# Mutating a minibinder against a Micromonospora flavoprotein

The target is a flavoprotein from Micromonospora.

Target sequence: MPGKTRSPVLHLVVCGTGPAAELAPFITACQDLCWQVHVITTPEAAGREDHARLADLTHHPVRPDERAEALHPLPPADAFAVAPASFDLVNRWAYGFNDSLALRLLNEATAVGLPVVAVPAPEPALARHPAFAESLERLRHWGVTVTAPAVGHPGPWEAAARVVSTWTRFARVPAQPSPERARDAEDLATQPG

Starting binder sequence: MSSERARELEARLERLFEEFERTGDESLIEEMLDIFDSGEYTPEELRIFRRYFTLFINAAARR

Predicted structure:
């Protein structure tokens, strides 16, 4: 991989509603593409996910809230995945609710236009609620890549991994190793106003 | 400012996307990726590829 002086950073938002068996292969696929994976859990997932297992798989602390993030700051994200994306998270996100670490990060990523892929995993009866369909369309209009719902079927997870793979391809070979990113930060600190 | 090359790329990807919307043939997604892998592209062209890839995946999810 040209440009390997900096591994891309994926923030992975986990709602705790899908089977862990599909999440682990997804994380491994991202790592095989040289992404650093940093897990953020939603309040819905708190106490439901095996945080120790996720931290072991990713080699980074899980961040459920602002306190955890303050102890172990997240590196800046290059992209986001929301997998699985619950009914509650999708609806809150689509309407700009900002009352958790996960939502704050997603809203910031959406505002900046970072690459985001979401794997919806609603209960079947909730999947047909018209507000959910409207929320998914809001996300799509914002440029979020939204897979088919993951209802006990690995296809949507495989589609998400394929999306991440294409992001790696689109990030091929910078024109040169870039001191300009460091200079850009220094330039902001030193430029007269 | 679009170049003639970027306009030609966009038109080509639009035709593939329109065919995908009609047929659902996932090999058209692979064809777009093959076009990407066959050349070197400007930042403007890379943004075009990323936009169309998102359109393809979102359309596939609606089917």

All structures and binding effects described here were computed, and none was measured.

## Trial 1: p.Thr54Trp and p.Ile57Val

The binder mutations p.Thr54Trp and p.Ile57Val, both in helix 3, were predicted to impair binding severely relative to the starting design, which remained the template. Thr54 had lain against target Gly143 and hydrogen-bonded to target Thr145, while Ile57 touched target Thr145 and Val163. The variant could not be placed reliably. Tryptophan may have crowded the target loop, or valine may have covered too little of it.

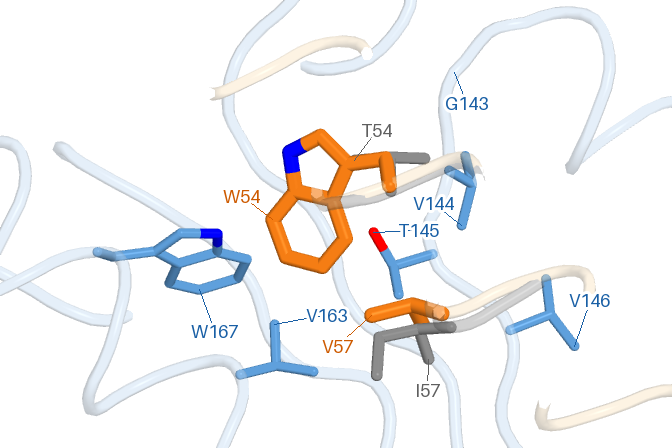
Mutations p.Thr54Trp and p.Ile57Val near target Gly143, Thr145 and Val163, with old side chains gray, new ones orange and target residues blue. The close-ups each come from a single predicted structure, whose polar contacts are dashed; only those that persist from model to model count as bonds in the text.

## Trial 2: p.Glu30Asp and p.Phe36His

With p.Glu30Asp and p.Phe36His in helix 2, the design ranked better and became the template. The shorter aspartate gave up a faint contact with target Arg162. Histidine, flat like phenylalanine but more polar, still rested on target Arg169 and Phe170. The binder shifted, but these contacts do not explain the gain.

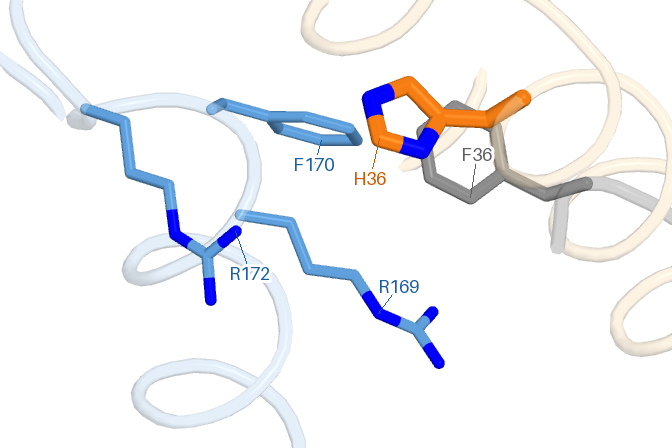
Mutation p.Phe36His beside target Arg169 and Phe170.

## Trial 3: p.Leu33Ile, p.Asp37Ala and p.Ala61Phe

Combining p.Leu33Ile, p.Asp37Ala and p.Ala61Phe greatly impaired predicted binding, and all were discarded. No dependable complex emerged. In helix 2, Leu33 had only grazed target Thr166 and Arg169, but Asp37 had formed a salt bridge with that arginine, which alanine cannot do. In helix 3, phenylalanine may have been too large for Ala61's place against target Thr147.

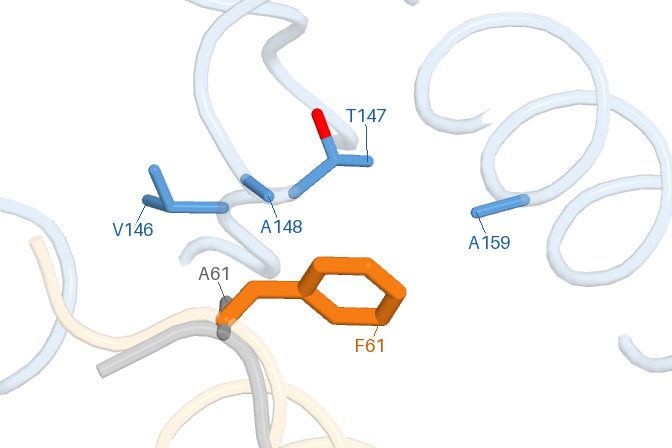
Mutation p.Ala61Phe near target Val146, Thr147 and Ala148.

## Trial 4: p.Ala61Val and p.Arg62Thr

The pair p.Ala61Val and p.Arg62Thr, at the end of helix 3, ranked far worse and was dropped. Its position on the target was uncertain. Valine added branching where alanine had met target Thr147. Threonine removed Arg62's salt bridge to target Glu137, a loss that may have outweighed any relief from the nearby positive charge of target Arg140.

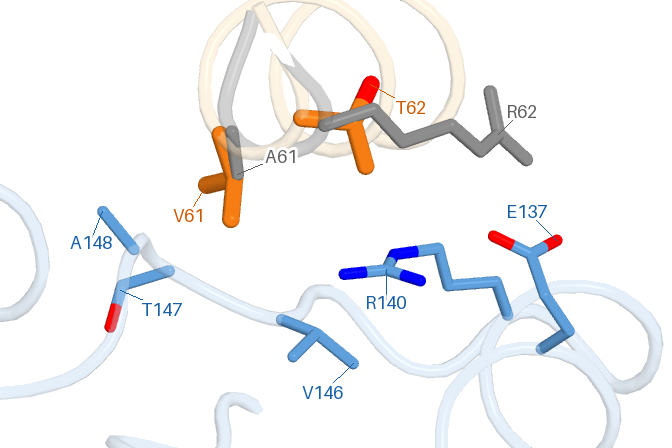
Mutations p.Ala61Val and p.Arg62Thr near target Glu137, Arg140 and Thr147.

## Trial 5: p.Leu46Val and p.Arg50Leu

Together, p.Leu46Val and p.Arg50Leu in helix 3 were predicted to improve binding, and both entered the template. As the binder repositioned, Val46 settled against target Phe170, which Leu46 had merely brushed. Leu50 kept arginine's contact with the same ring. A nonpolar side chain plausibly suited this greasy surface better than a charged one, although neither mutation was tried alone.

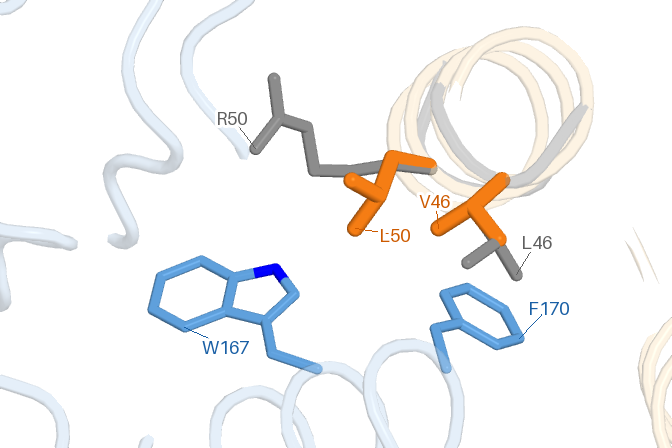
Mutations p.Arg50Leu and p.Leu46Val near target Trp167 and Phe170.

## Trial 6: p.Glu14Gln, p.Glu44Ala and p.Arg47Ala

Introducing p.Glu14Gln in helix 1 with p.Glu44Ala and p.Arg47Ala in helix 3 left the ranking essentially unchanged, so the template stood. The binder moved, but none of these positions engaged the target consistently before or after. Their charges appeared dispensable as a group.

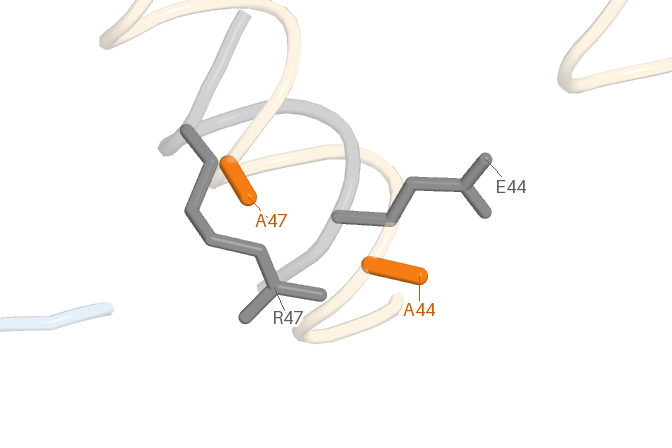
Mutations p.Arg47Ala and p.Glu44Ala, with no target residue close enough to draw.

## Trial 7: p.Thr42Ser and p.Glu44Ala

The mutations p.Thr42Ser and p.Glu44Ala ranked about level with the template and were not kept. Neither the loop residue at 42 nor the helix 3 residue at 44 made lasting target contact in either design, so trimming them probably cost little.

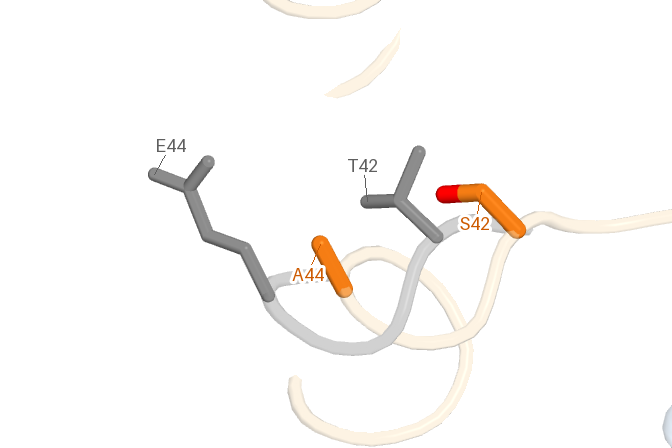
Mutations p.Thr42Ser and p.Glu44Ala, with no target residue in drawing range.

## Trial 8: p.Leu33Asp, p.Asp34His and p.Asn58Val

A variant carrying p.Leu33Asp, p.Asp34His and p.Asn58Val ranked far worse and was set aside. It lacked a credible binding position. Asp34 had been uninvolved, but Leu33 by now lay against target Arg169 and Phe170, and aspartate is a poor partner for an aromatic face. In helix 3, Asn58 had rested on target Arg140 and hydrogen-bonded to the backbone of target Val144 and Val146. Valine's side chain cannot form such bonds.

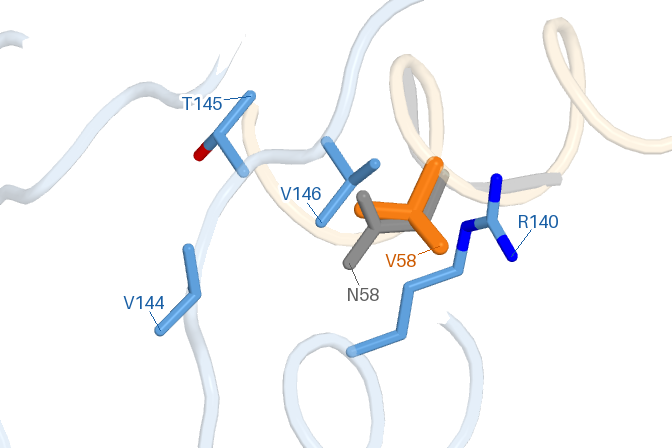
Mutation p.Asn58Val near target Arg140, Val144 and Val146.

## Trial 9: p.Glu14Gln and p.Arg51Lys

Predicted binding hardly changed with p.Glu14Gln and p.Arg51Lys, and the template was retained. Despite a shift of the binder, these helix 1 and helix 3 positions stayed without stable target partners, which probably explains their tolerance.

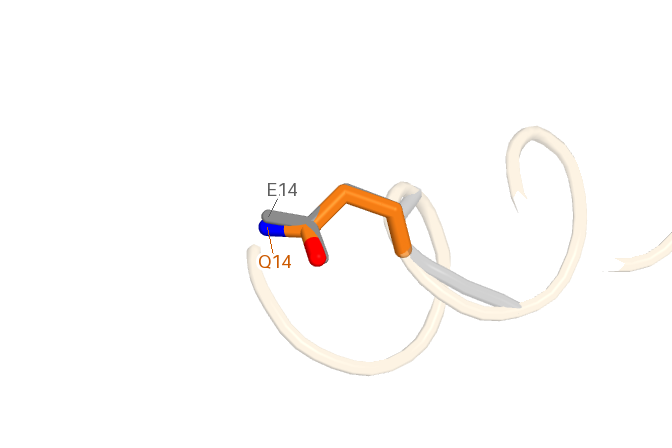
Mutation p.Glu14Gln, with no target residue near enough to show.

## Trial 10: p.Glu40Ile and p.Asn58Tyr

Pairing p.Glu40Ile with p.Asn58Tyr was predicted to impair binding sharply, and neither was adopted. The complex could not be modelled with confidence. Glu40, in a loop, had no regular target partner, making position 58 the likelier cause. A bulky tyrosine could hardly reproduce the compact amide's bonds to the backbone of target Val144 and Val146.

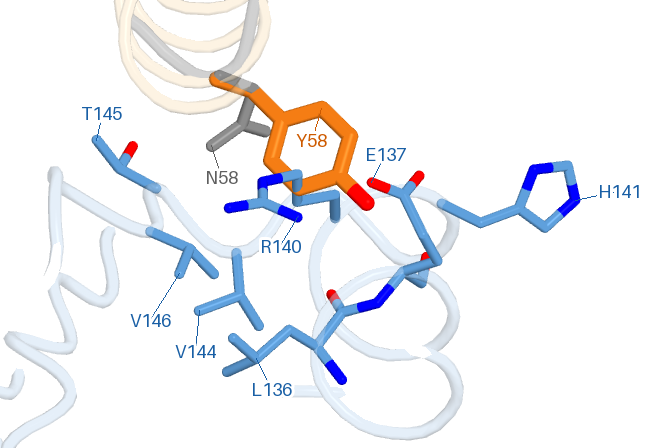
Mutation p.Asn58Tyr near target Arg140, Val144 and Val146.

## Trial 11: p.His36Ser and p.Phe53Ile

With p.His36Ser and p.Phe53Ile, the design ranked far worse, leaving the template in place. His36 had leaned on target Phe170, whereas serine only skimmed it and target Arg169. Phe53, in helix 3, had spanned target Val163, Thr166 and Phe170, but isoleucine reached only Thr166.

The binder shifted, losing Leu33's packing and Asp37's salt bridge. A new bridge from Asp30 to target Arg162 and a contact from Ile57 to target Val163 did not compensate. Removing both rings apparently loosened the cluster around target Phe170.

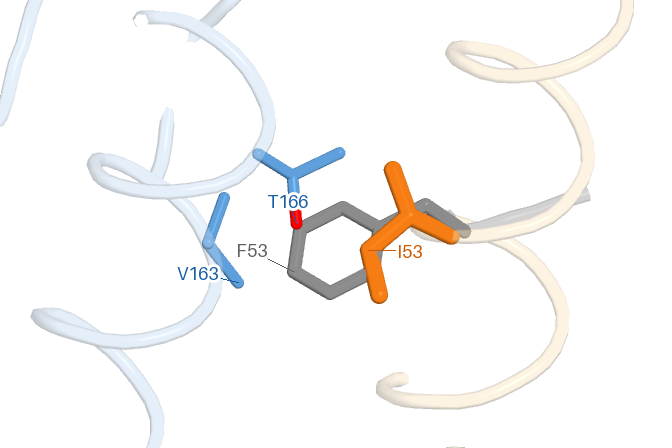
Mutation p.Phe53Ile beside target Val163 and Thr166.

## Trial 12: p.Ile29Val and p.Ile57Leu

The substitutions p.Ile29Val and p.Ile57Leu greatly impaired predicted binding and were rejected. The binder moved, and valine in helix 2 lost a marginal contact with target Arg162. Leu57 retained target Thr145 but lost Thr147. Isoleucine's particular shape may matter here, though such modest contact changes do not fully explain the drop.

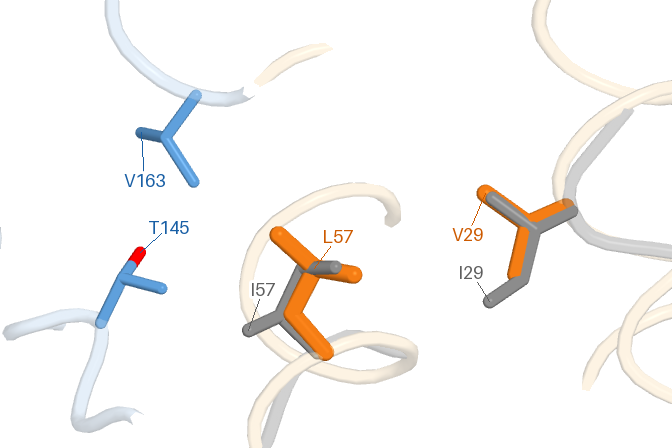
Mutations p.Ile57Leu and p.Ile29Val, with target Thr145 and Val163.

## Trial 13: p.Arg47Ala, p.Leu50Met and p.Ala61Gly

The helix 3 mutations p.Arg47Ala, p.Leu50Met and p.Ala61Gly ranked better and were carried into the template. Leu50 had contacted only target Phe170, while the longer, flexible methionine also reached target Pro115 and Trp167. This wider nonpolar contact is a plausible source of the gain, though it was not isolated. Gly61 traded alanine's packing against target Thr147 and Ala148 for light contact with those residues and with target Arg140 and Val146. Position 47 remained disengaged.

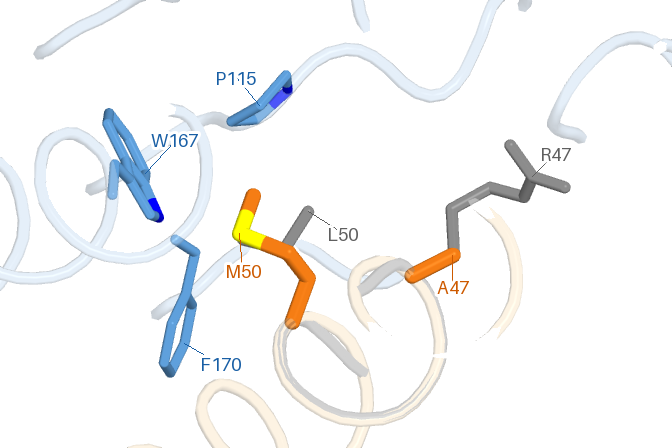
Mutations p.Leu50Met and p.Arg47Ala, with target Pro115, Trp167 and Phe170.

## Trial 14: p.Pro43Tyr, p.Glu44Phe and p.Ile57Asn

Together, p.Pro43Tyr, p.Glu44Phe and p.Ile57Asn ranked far worse and were abandoned. No reliable arrangement was found. Early in helix 3, Pro43 had touched target Leu188, while Glu44 had no steady partner. The new rings may have disturbed this end of the helix, or polar asparagine may have replaced Ile57 poorly against target Thr145.

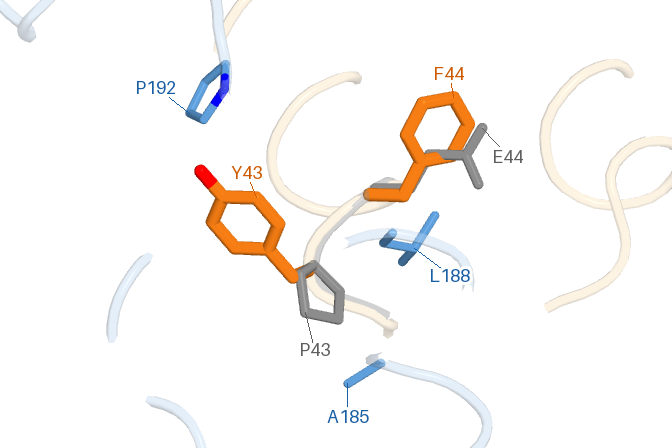
Mutations p.Pro43Tyr and p.Glu44Phe near target Ala185, Leu188 and Pro192.

## Trial 15: p.Phe49Gln, p.Met50Thr and p.Gly61Ile

Predicted binding was heavily impaired by p.Phe49Gln, p.Met50Thr and p.Gly61Ile, so the template stayed. The variant had no trustworthy placement. Glutamine removed a ring from beside target Phe170, and threonine probably lacked methionine's reach toward target Pro115 and Trp167. Isoleucine also added bulk where glycine had skirted the target loop around Thr147. Any of these could have contributed.

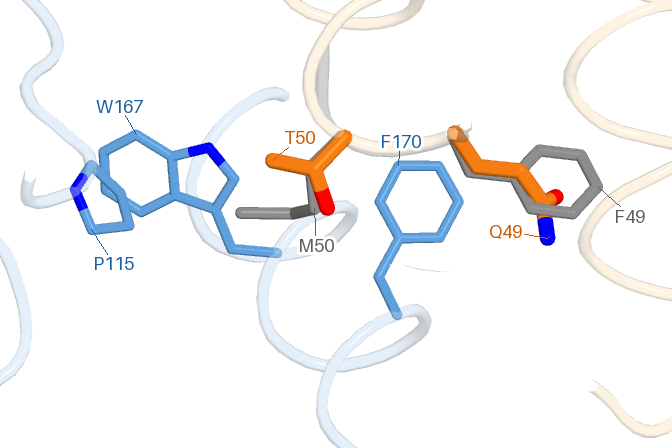
Mutations p.Met50Thr and p.Phe49Gln near target Pro115, Trp167 and Phe170.

## Trial 16: p.Val46Ile and p.Asn58Arg

The variant with p.Val46Ile and p.Asn58Arg ranked far worse and was not pursued. How it would sit remained unresolved. Val46 now touched target Phe170 only lightly, and isoleucine was a small change. Arginine seems more disruptive, since it replaced Asn58's short, backbone-binding amide with a long cation next to target Arg140.

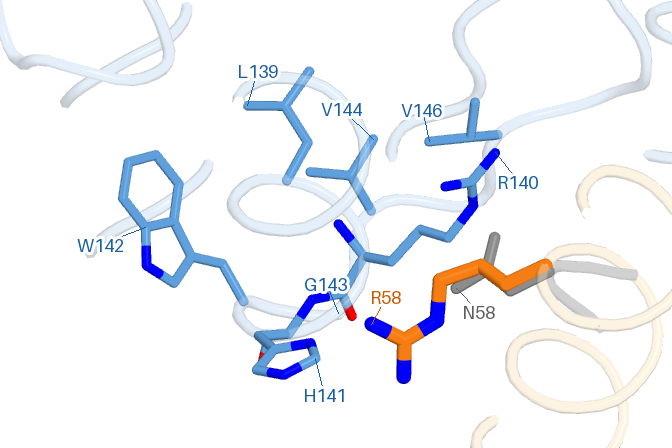
Mutation p.Asn58Arg near target Arg140, Val144 and Val146.

## Trial 17: p.Leu33Val and p.Arg51Lys

With p.Leu33Val and p.Arg51Lys, the ranking held about steady, and so did the template. Valine gave up leucine's packing on target Arg169 and Phe170, only glancing target Thr166 and Arg169. Binder Met32 newly met target Phe170, and binder Phe53 met target Trp167, perhaps offsetting the loss. Position 51 again had no lasting contact.

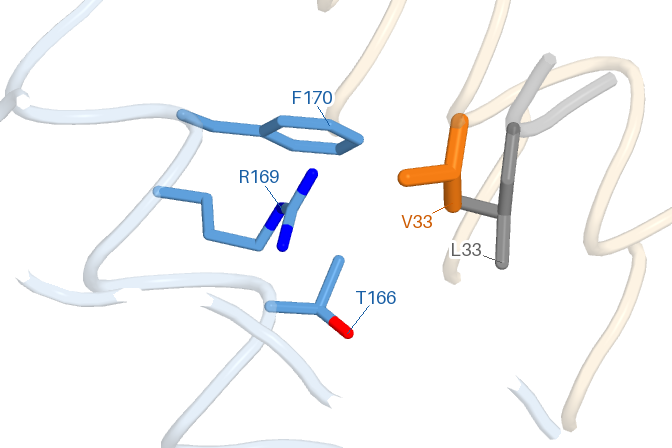
Mutation p.Leu33Val near target Thr166, Arg169 and Phe170.

## Trial 18: p.His36Phe, p.Glu40Arg and p.Thr42Ser

The mutations p.His36Phe, p.Glu40Arg and p.Thr42Ser had little effect on predicted binding and were not retained. In a shifted complex, Phe36 kept histidine's contact with target Phe170 and added target Arg169, suggesting that either ring can serve. In the loop, Arg40 lost glutamate's slight contact with target Arg181, and position 42 stayed uninvolved.

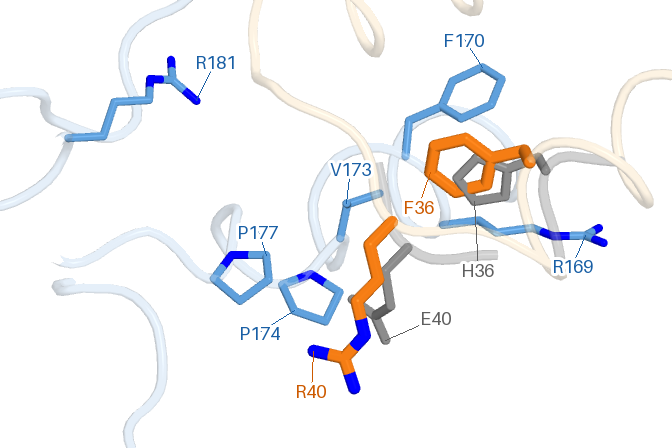
Mutations p.His36Phe and p.Glu40Arg near target Arg169, Phe170 and Arg181.

## The final design and what the target wants

The template from trial 13 was the best design, ranking far better than the start with a confidently predicted interface. It carried p.Glu30Asp, p.Phe36His, p.Leu46Val, p.Arg47Ala, p.Arg50Met and p.Ala61Gly.

Final binder sequence: MSSERARELEARLERLFEEFERTGDESLIDEMLDIHDSGEYTPEEVAIFMRYFTLFINAAGRR

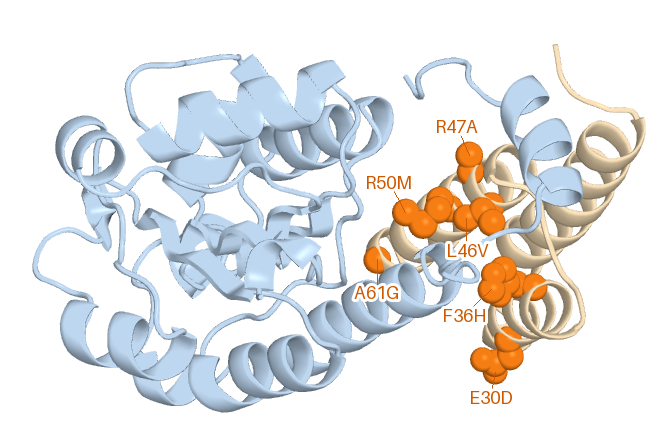
The final complex, with the target pale blue, the binder pale orange and side chains that differ from the start as orange spheres.

Because mutations came in groups, individual preferences are inferences. The predictions favor surrounding target Phe170 with a largely nonpolar binder cluster: leucine or valine at 33, histidine or phenylalanine at 36, phenylalanine at 49 and 53, and methionine at 50, which also reaches target Pro115 and Trp167.

Along the target loop from Gly143 to Ala148, they favor a close fit: Thr54 hydrogen-bonding to target Thr145, Ile57 packing beside it, Asn58 bonding to the backbone, and glycine or alanine at 61. The flanks suit binder Asp37 paired with target Arg169, binder Arg62 with target Glu137, and binder Pro43 against target Leu188.

Binder positions 14, 42, 47 and 51 tolerated the changes tried. The predictions argue against replacing Asn58 or Ile57, enlarging positions 54 or 61, breaking the flanking salt bridges, or exchanging the rings around target Phe170 for non-aromatic side chains.